Single and paired edits in a nanobody designed against an actinomycete Nudix hydrolase domain-containing protein

The starting design is a nanobody whose three CDR loops sit against a helix and neighbouring loops of its target, a Nudix hydrolase domain-containing protein from Actinomycetes. All structures and effects described here come from computational prediction rather than measurement.

Target sequence: MPIPEFIVALREKVGHAPLWLSGVSVVIRDDDGRVLLTRRADNGQWAVVSGVLEPGEEPSAAAVREAKEETGVDAELIRITSVDVTEPITYPNGDVTQYLDVCFLARWTGGDAHVADDENLEVAWFAPSELPSDMTETSRLRLAKALLDKPEAWFLR

Starting nanobody: QVQLVESGGGSVQAGGSLRLSCAASGNISDIIAMGWFRQGPGKEREGVASIGRTITYTYYTDSVKGRFTISQDNAKNTIYLQMNSLKPEDTAMYFCAGSMVATTKEFTEGQVDYWGRGTQVTVSS

Predicted complex (target, then binder):
């Protein structure tokens, strides 16, 4: 996903200073229980669908939007699976950002998964028993939490 | 409350086998990984093996690879450690551990949220 306009405007005023933003992640499952991953262009690692909330945007709307924008997939949200805070991230351009992340579990309901933006190199379905070894640690954690067999969201106590 | 209860420890001659069990009970719904640590006489506690509860992985420390096998029975909320070709160096108190955050590789003591009381394994030469 390209940098949202509101972030560009903020960066014009604050430079690379740490920003605290709201993010969303989505674990999308097909009917066979496989999960959708994208391989990031910036680091070559596999990750779950994720993105930044726009001003005024609900996390549920952002999750569905990011799924469509990154992969072309239509997703029906099932539940929130975790809420946590990321470590600070330093981007190649020097920007520092830390996220409050809300993660959802979703069902694939349509659209063929493909690379639908230029921020990803690949999009593919994986069985949870055959996850790629070069998956980001944050995405492994989000998957592990999303696959807990319970309705309540995981949170660090 | 979370309880981790180990069993299966004991004494065995070098070259023998033992199977450890750890049953988890209580509010275990947020545990995503479990594993085994051990502490030998005069040594620091070290990770031995770990297993993912939701995503599939196993990890073993180098000194036990090929000899120890970790497994789980999710219906019983129990993990096992099959220890074969035991050596006197394997003599230790073995602790079951649960983590809310470990997802790959050996999980460290800093990632352990719940500990069992331990079970003694003694391997005589």
């Amino acid at each position: 996903m390209p940098i949202p306009e509101f972030i560009v405007a903020l960066r014009e005023k604050v430079g690379h200073a740490p920003l605290w933003l709201s993010g969303v992640s989505v674990v999308i499952r097909d009917d066979d229980g496989r999960v959708l991953l994208t391989r990031r262009a910036d680091n070559g690692q596999w990750a779950v669908v994720s993105g930044v909330l726009e001003p005024g945007e609900e996390p549920s709307a952002a999750a569905v939007r990011e799924a469509k924008e990154e992969t072309g997939v239509d997703a029906e949200l099932i539940r929130i699976t975790s809420v946590d805070v990321t470590e600070p991230i330093t981007y190649p351009n020097g920007d520092v950002t830390q996220y409050l992340d809300v993660c959802f579990l979703a069902r694939w309901t349509g659209g063929d998964a493909h690379v639908a933006d230029d921020e990803n190199l690949e999009v593919a379905w994986f069985a949870p028993s055959e996850l790629p070894s070069d998956m980001t640690e944050t995405s492994r954690l989000r998957l592990a939490k999303a696959l807990l067999d319970k309705p309540e969201a995981w949170f660090l106590r | 409350q979370v309880q981790l209860v180990e069993s299966g420890g004991g004494s065995v001659q070098a070259g023998g086998s033992l199977r450890l069990s750890c049953a988890a009970s209580g509010n275990i719904s947020d545990i995503i990984a479990m594993g085994w640590f051990r502490q030998g006489p005069g040594k620091e506690r070290e990770g031995v093996a770990s297993i993912g509860r939701t995503i599939t992985y196993t990890y073993y420390t180098d000194s036990v690879k090929g000899r120890f096998t970790i497994s789980q029975d999710n219906a019983k909320n129990t993990i096992y450690l099959q220890m074969n070709s035991l050596k006197p160096e394997d003599t230790a108190m073995y602790f079951c551990a649960g983590s809310m955050v470990a997802t790959t590789k050996e999980f460290t003591e800093g990632q352990v949220d719940y500990w069992g009381r331990g079970t003694q394994v003694t391997v005589s030469s």

Numbering is sequential along each chain and follows no antibody scheme. In CDR1, Asp30 forms salt bridges with target Lys150 and Arg157, and Ile32 rests on target Ala144 and Leu148. In CDR2, Thr54 hydrogen bonds to the backbone of target Ala144, while Ile55 meets target Leu131, Leu143 and Ala144. CDR3 covers target Arg140, Leu141, Trp154 and Leu156. Each mutant is compared with the template, the best design so far, and its edits are carried forward only if it becomes the new template.

I55V is predicted to weaken binding. Binder Ile55 lies against the hydrophobic patch of target Leu131, Leu143 and Ala144, and with valine the nanobody has no reliable placement. One carbon fewer may leave the patch underfilled.

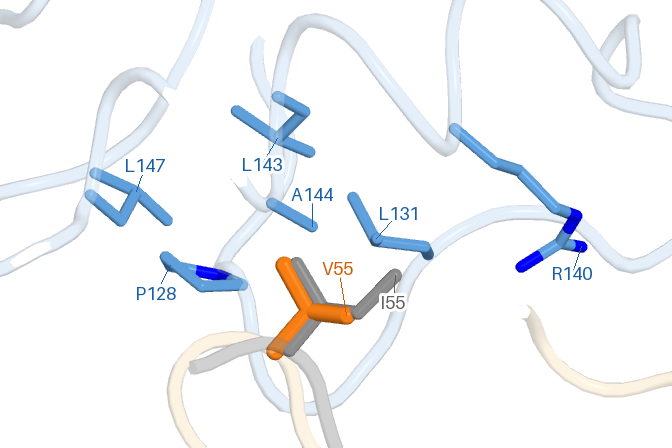
I55V is shown with target Leu131, Leu143 and Ala144, with the old side chain in gray, the new one in orange and target residues in blue. Here and below, any dashes link polar atoms that lie close in one sampled model; only those that persist from model to model count as bonds in the text.

G52F is predicted to bind better and becomes the template. The CDR2 glycine has no stable contact, whereas phenylalanine reaches target Leu141 and Ala144, plausibly covering exposed nonpolar surface on the helix. Binder Thr56 gains hydrogen bonds to the backbone of target Pro128 and Ser129, and binder Tyr57 meets target Arg140, although CDR1 gives up some contacts with target Lys150 and Trp154.

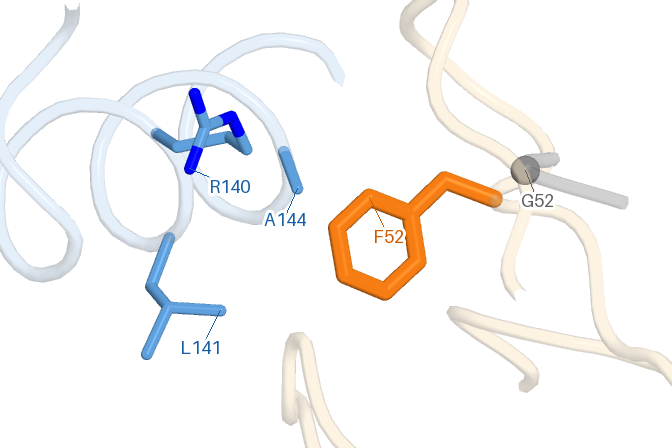
G52F is shown with target Arg140, Leu141 and Ala144.

T104I is predicted to bind far worse. Both side chains at this CDR3 position touch target Glu137 and Arg140, so the contacts do not explain the loss. A larger, wholly nonpolar group may suit these charged neighbours poorly.

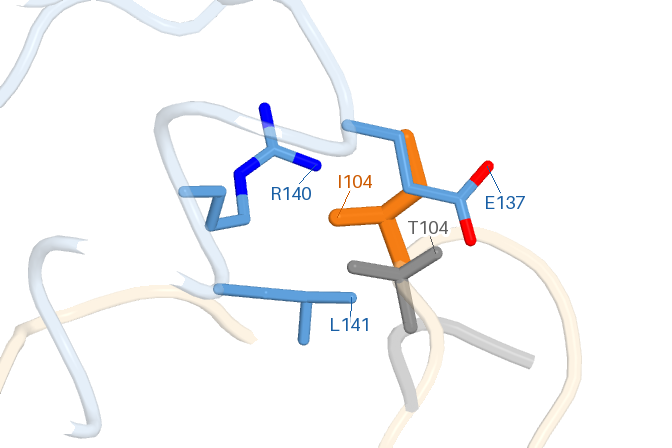
T104I is shown beside target Glu137, Arg140 and Leu141.

With A102L, in CDR3, binding is predicted to weaken. Leucine touches target Leu141 just as alanine does, and its extra bulk finds no new partner.

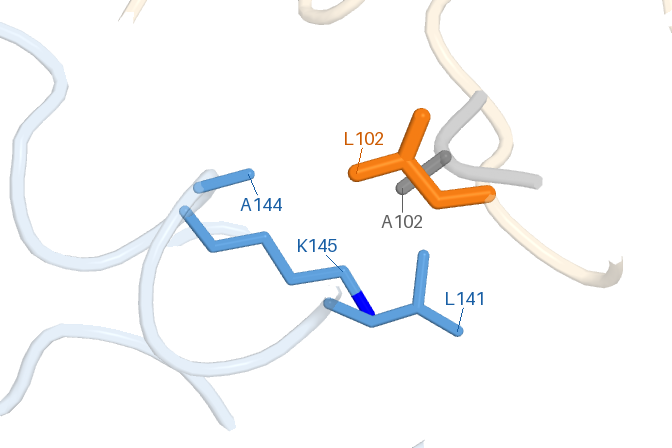
A102L is shown with target Leu141, Ala144 and Lys145.

M100Y+A102F is predicted to weaken binding greatly. Binder residue 100 keeps its backbone hydrogen bond to target Trp154 and, as tyrosine, adds contact with target Arg157, which also forms a salt bridge with binder Asp30. Binder Phe102 still touches only target Leu141. Two aromatic rings may crowd CDR3 despite these gains, but neither edit can be blamed alone.

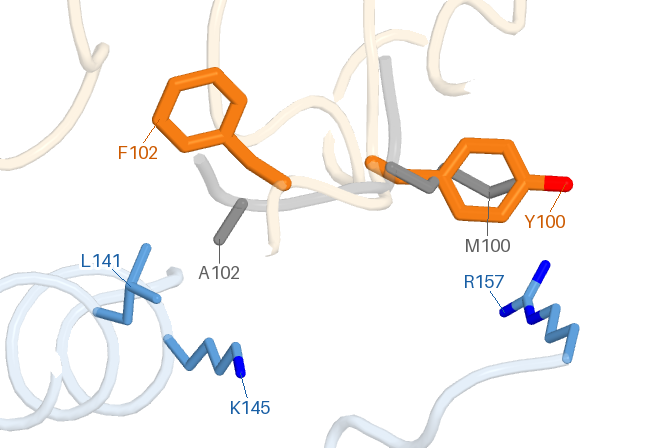
M100Y+A102F is shown with target Leu141, Lys145 and Arg157.

T104N is predicted to bind far worse. Asparagine hydrogen bonds to target Arg140 but loses threonine's contact with target Glu137, while binder Val101 gains contact with target Leu156. Since polar and nonpolar replacements both do badly, the position may need threonine's particular size and shape.

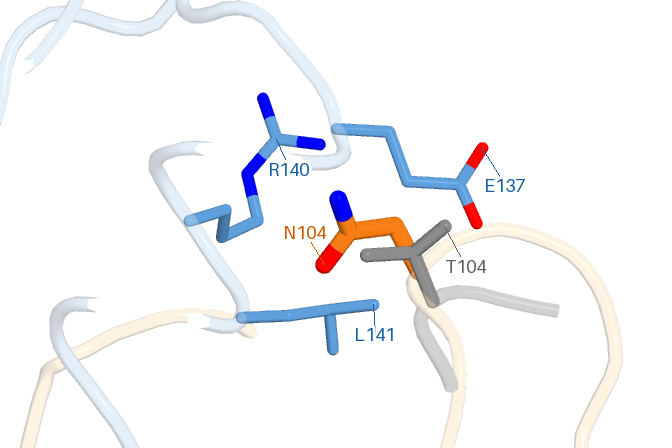
T104N is shown near target Glu137, Arg140 and Leu141.

For I55K, the prediction is much weaker binding. In the template, isoleucine contacts target Leu131, Arg140, Leu143 and Ala144, whereas the mutant cannot be placed with confidence. A positive charge among leucines and beside an arginine is probably costly.

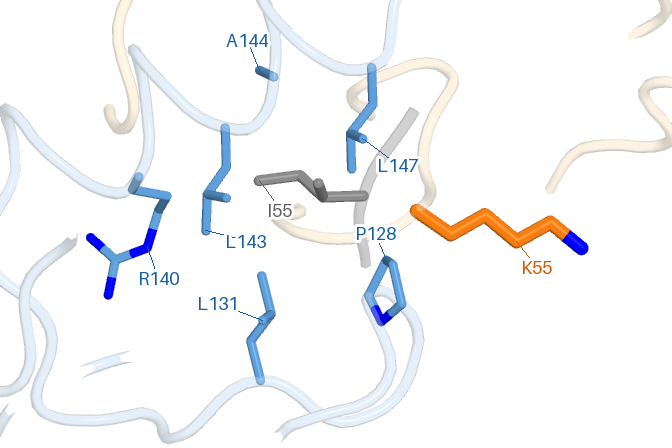
I55K is laid onto the template's pose, near target Leu131, Arg140, Leu143 and Ala144.

F52L+I55T is predicted to bind far worse. Binder Leu52 keeps target Ala144 but loses Leu141, and binder Thr55 keeps target Leu131 and Ala144 but loses Arg140 and Leu143. The hydrogen bonds of binder Thr56 disappear, while binder Tyr57 picks up target Leu131, Pro132 and Met135. Together, the smaller side chains seem to loosen the hold of CDR2 on the helix.

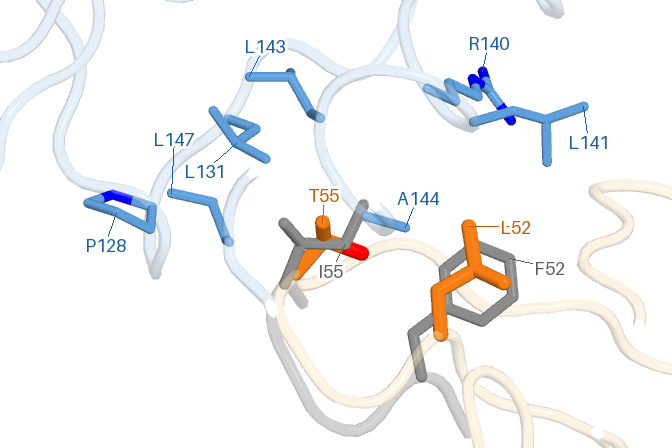
F52L+I55T is shown with target Leu131, Arg140, Leu141, Leu143 and Ala144.

T56Q+T104N is predicted to weaken binding sharply. Binder Gln56 retains the backbone hydrogen bond with target Pro128 but loses the bond to target Ser129, and binder Asn104 touches target Glu137 without Arg140. T104N is strongly unfavorable alone, so the share of T56Q is unknown.

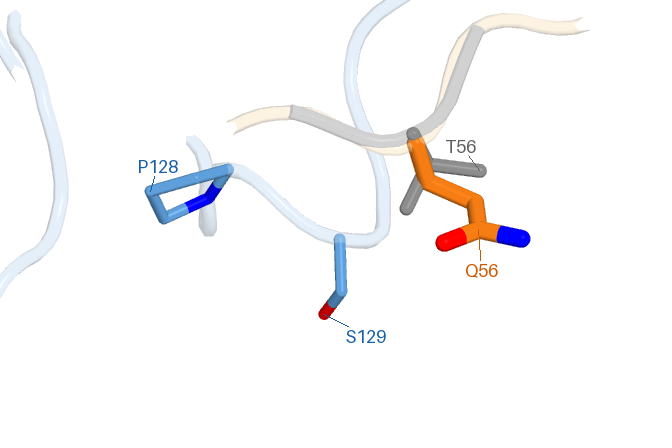
The T56Q edit is shown with target Pro128 and Ser129.

A102P is predicted to strengthen binding and joins G52F in the template. Where alanine touches only target Leu141, proline also reaches target Lys145 and Trp154, and binder Val101 settles against target Trp154 and Leu156. The compact ring may hold CDR3 in a fitting shape, which the bulk of leucine would not do.

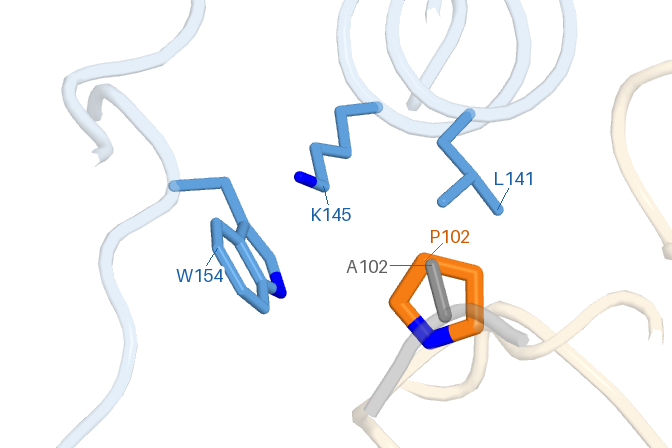
A102P is shown with target Leu141, Lys145 and Trp154.

I55Y+T56K is predicted to bind better, and both edits enter the template. Tyrosine keeps isoleucine's partners, extends to target Leu147 and hydrogen bonds to the backbone of target Arg140. Lysine gives up threonine's bonds to target Pro128 and Ser129 and makes no lasting contact. Elsewhere, binder Pro102 and Thr104 gain target Ala144 and Arg140 respectively, and binder Phe52 loses target Leu141. The contacts suggest that tyrosine helps, but no mutant separates the two edits.

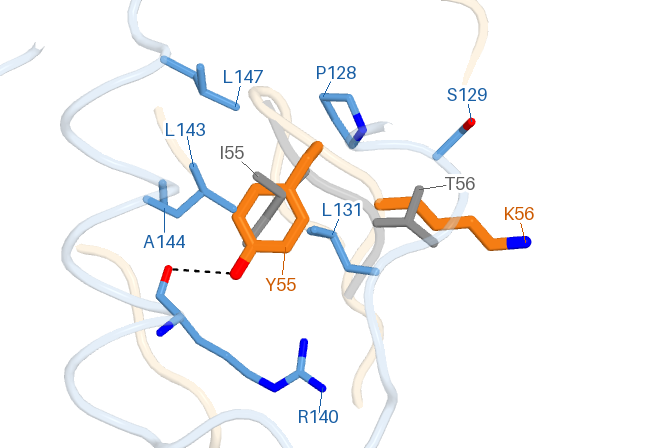
I55Y+T56K is shown with target Pro128, Ser129, Leu131, Arg140, Leu143 and Leu147.

Y55P is predicted to bind far worse. Tyrosine's broad contact with the target's leucine patch gives way to an uncertain placement. Proline lacks both the reach and the hydroxyl, and it may also distort CDR2.

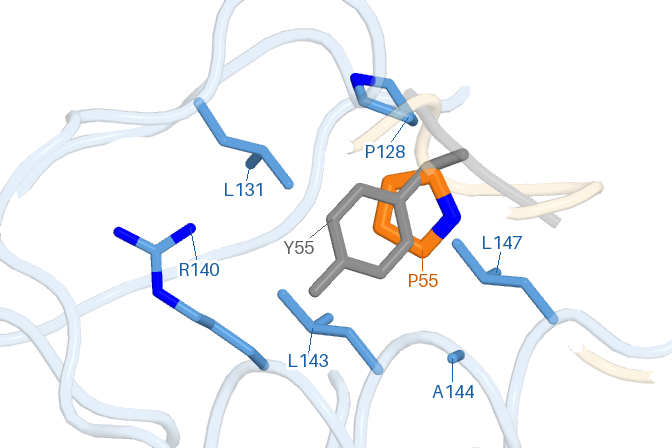
Y55P is shown with target Leu131, Arg140, Leu143 and Leu147.

With I32W+P102F, predicted binding is much weaker. In the template, binder Ile32 touches target Ala144, Lys145 and Leu148, and binder Pro102 touches target Leu141, Ala144, Lys145 and Trp154. No dependable pose emerges for the mutant, perhaps because two large rings compete for the same stretch of helix.

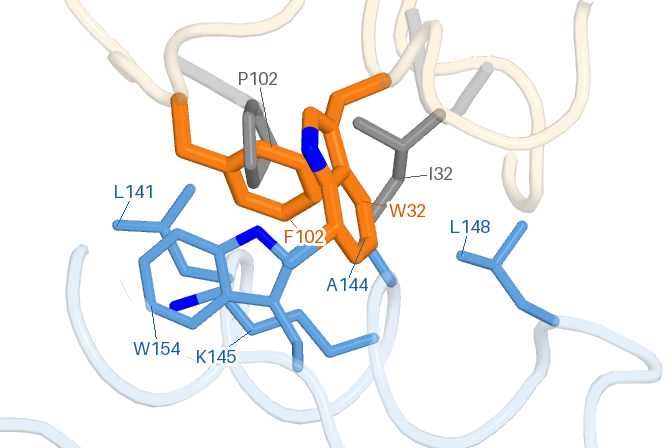
I32W+P102F is shown with target Leu141, Ala144, Lys145, Leu148 and Trp154.

Y55W is predicted to weaken binding greatly. The mutant has no reliable pose, so an aromatic ring alone appears insufficient. Tryptophan may be too wide for the space among the target's leucines, or unable to reproduce tyrosine's bond to the backbone of target Arg140.

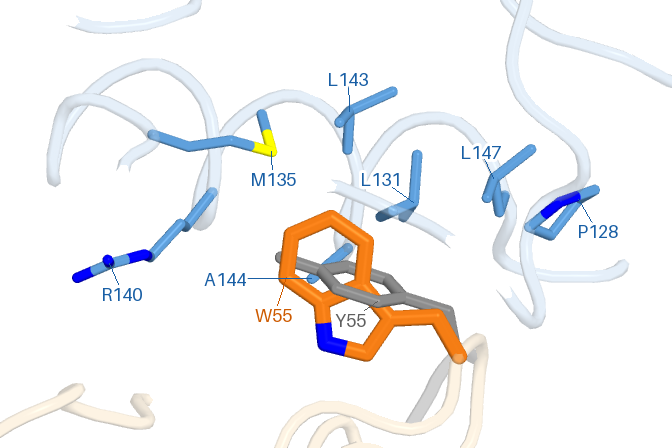
Y55W is shown with target Leu131, Met135, Arg140, Leu143 and Leu147.

A33Q is predicted to bind better and is carried forward. Neither residue at this CDR1 position makes a stable target contact, and binder Pro102 loses its contact with target Ala144. The contacts do not explain the gain, although an indirect effect on loop shape is possible.

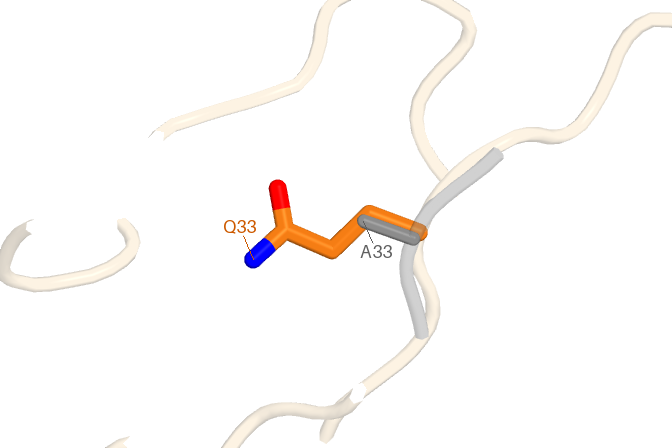
A33Q is shown, with no target residue close enough to draw.

Y57M is predicted to bind worse. The CDR2 tyrosine lies against target Arg140, which methionine only grazes, although binder Tyr55 gains packing there. A flat ring probably supports the arginine side chain better than a flexible one does.

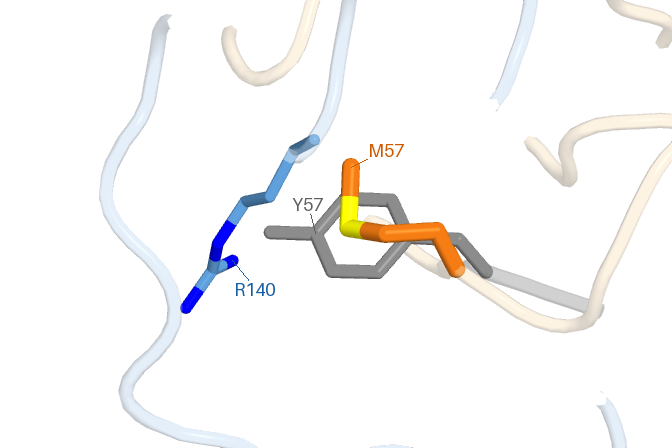
Y57M is shown beside target Arg140.

S29V+T103I is predicted to weaken binding severely. Binder Ser29 only brushes target Leu148 and Lys150, as binder Thr103 does target Leu141, yet the mutant cannot be confidently placed. Such slight contacts do not account for the loss, and one or both hydroxyls may instead support the loops.

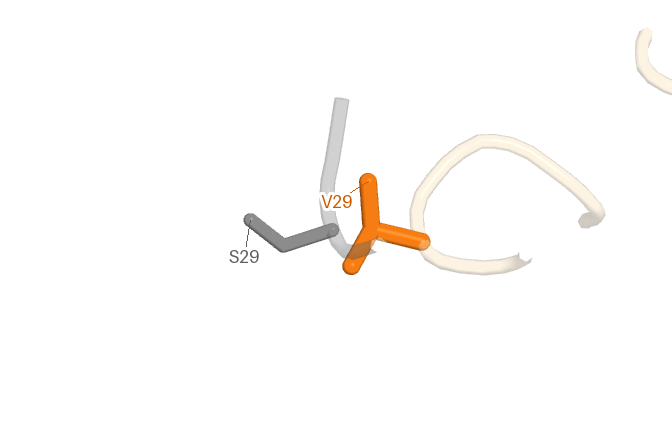
The S29V edit is shown, with no target residue within drawing range.

P102K is predicted to bind far worse. Lysine trades proline's contacts with target Leu141, Lys145 and Trp154 for target Leu156. Binder Met100 loses its backbone bond to target Trp154 and binder Val101 loses its packing, while CDR1 regains contacts with target Lys150 and Trp154. A flexible, positive side chain near target Lys145 plausibly displaces CDR3.

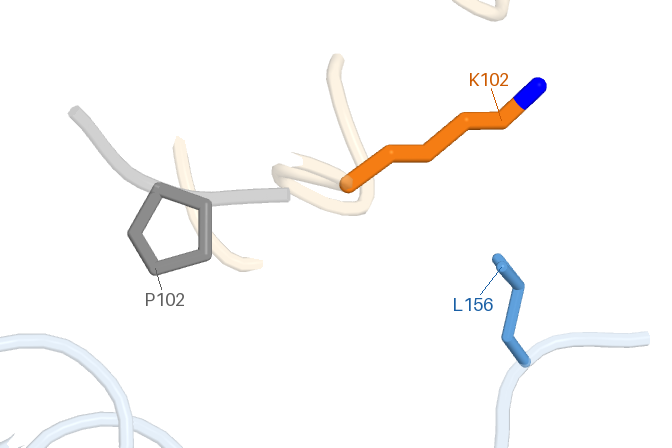
P102K is shown with target Leu156, the old binder laid onto the new pose.

The best design overall is G52F+A102P+I55Y+T56K+A33Q, which has a confidently modelled interface and is predicted to bind far better than the starting nanobody.

Final nanobody: QVQLVESGGGSVQAGGSLRLSCAASGNISDIIQMGWFRQGPGKEREGVASIFRTYKYTYYTDSVKGRFTISQDNAKNTIYLQMNSLKPEDTAMYFCAGSMVPTTKEFTEGQVDYWGRGTQVTVSS

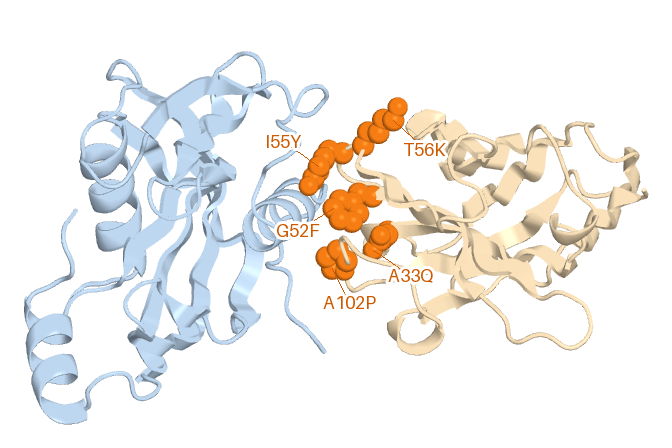
The final complex is shown with the target in pale blue, the binder in pale orange and the side chains that differ from the start as orange spheres.

The predictions favor a binder that covers the nonpolar surface around target Ala144 with closely fitted side chains. In CDR2, this means Phe52 on that alanine, Thr54 bonded to its backbone, Tyr57 against target Arg140, and Tyr55 among target Leu131, Leu143 and Leu147 with a hydrogen bond to the helix backbone. In CDR3, they favor compact Pro102 against target Leu141, Lys145 and Trp154, and threonine at 104, with Val101 and the Met100 backbone holding target Trp154. CDR1 contributes nonpolar Ile32 and a salt bridge from Asp30 to target Lys150, and glutamine is preferred at 33 without a direct contact.

The predictions disfavor valine, lysine, proline or tryptophan at binder position 55, leucine or lysine at 102, isoleucine or asparagine at 104, and methionine at 57. Paired large aromatics at 102 and either 32 or 100 also fare badly, as do paired nonpolar replacements at 29 and 103. On this surface, extra bulk or an extra hydrogen bond appears to help only where the side chain's shape also fits.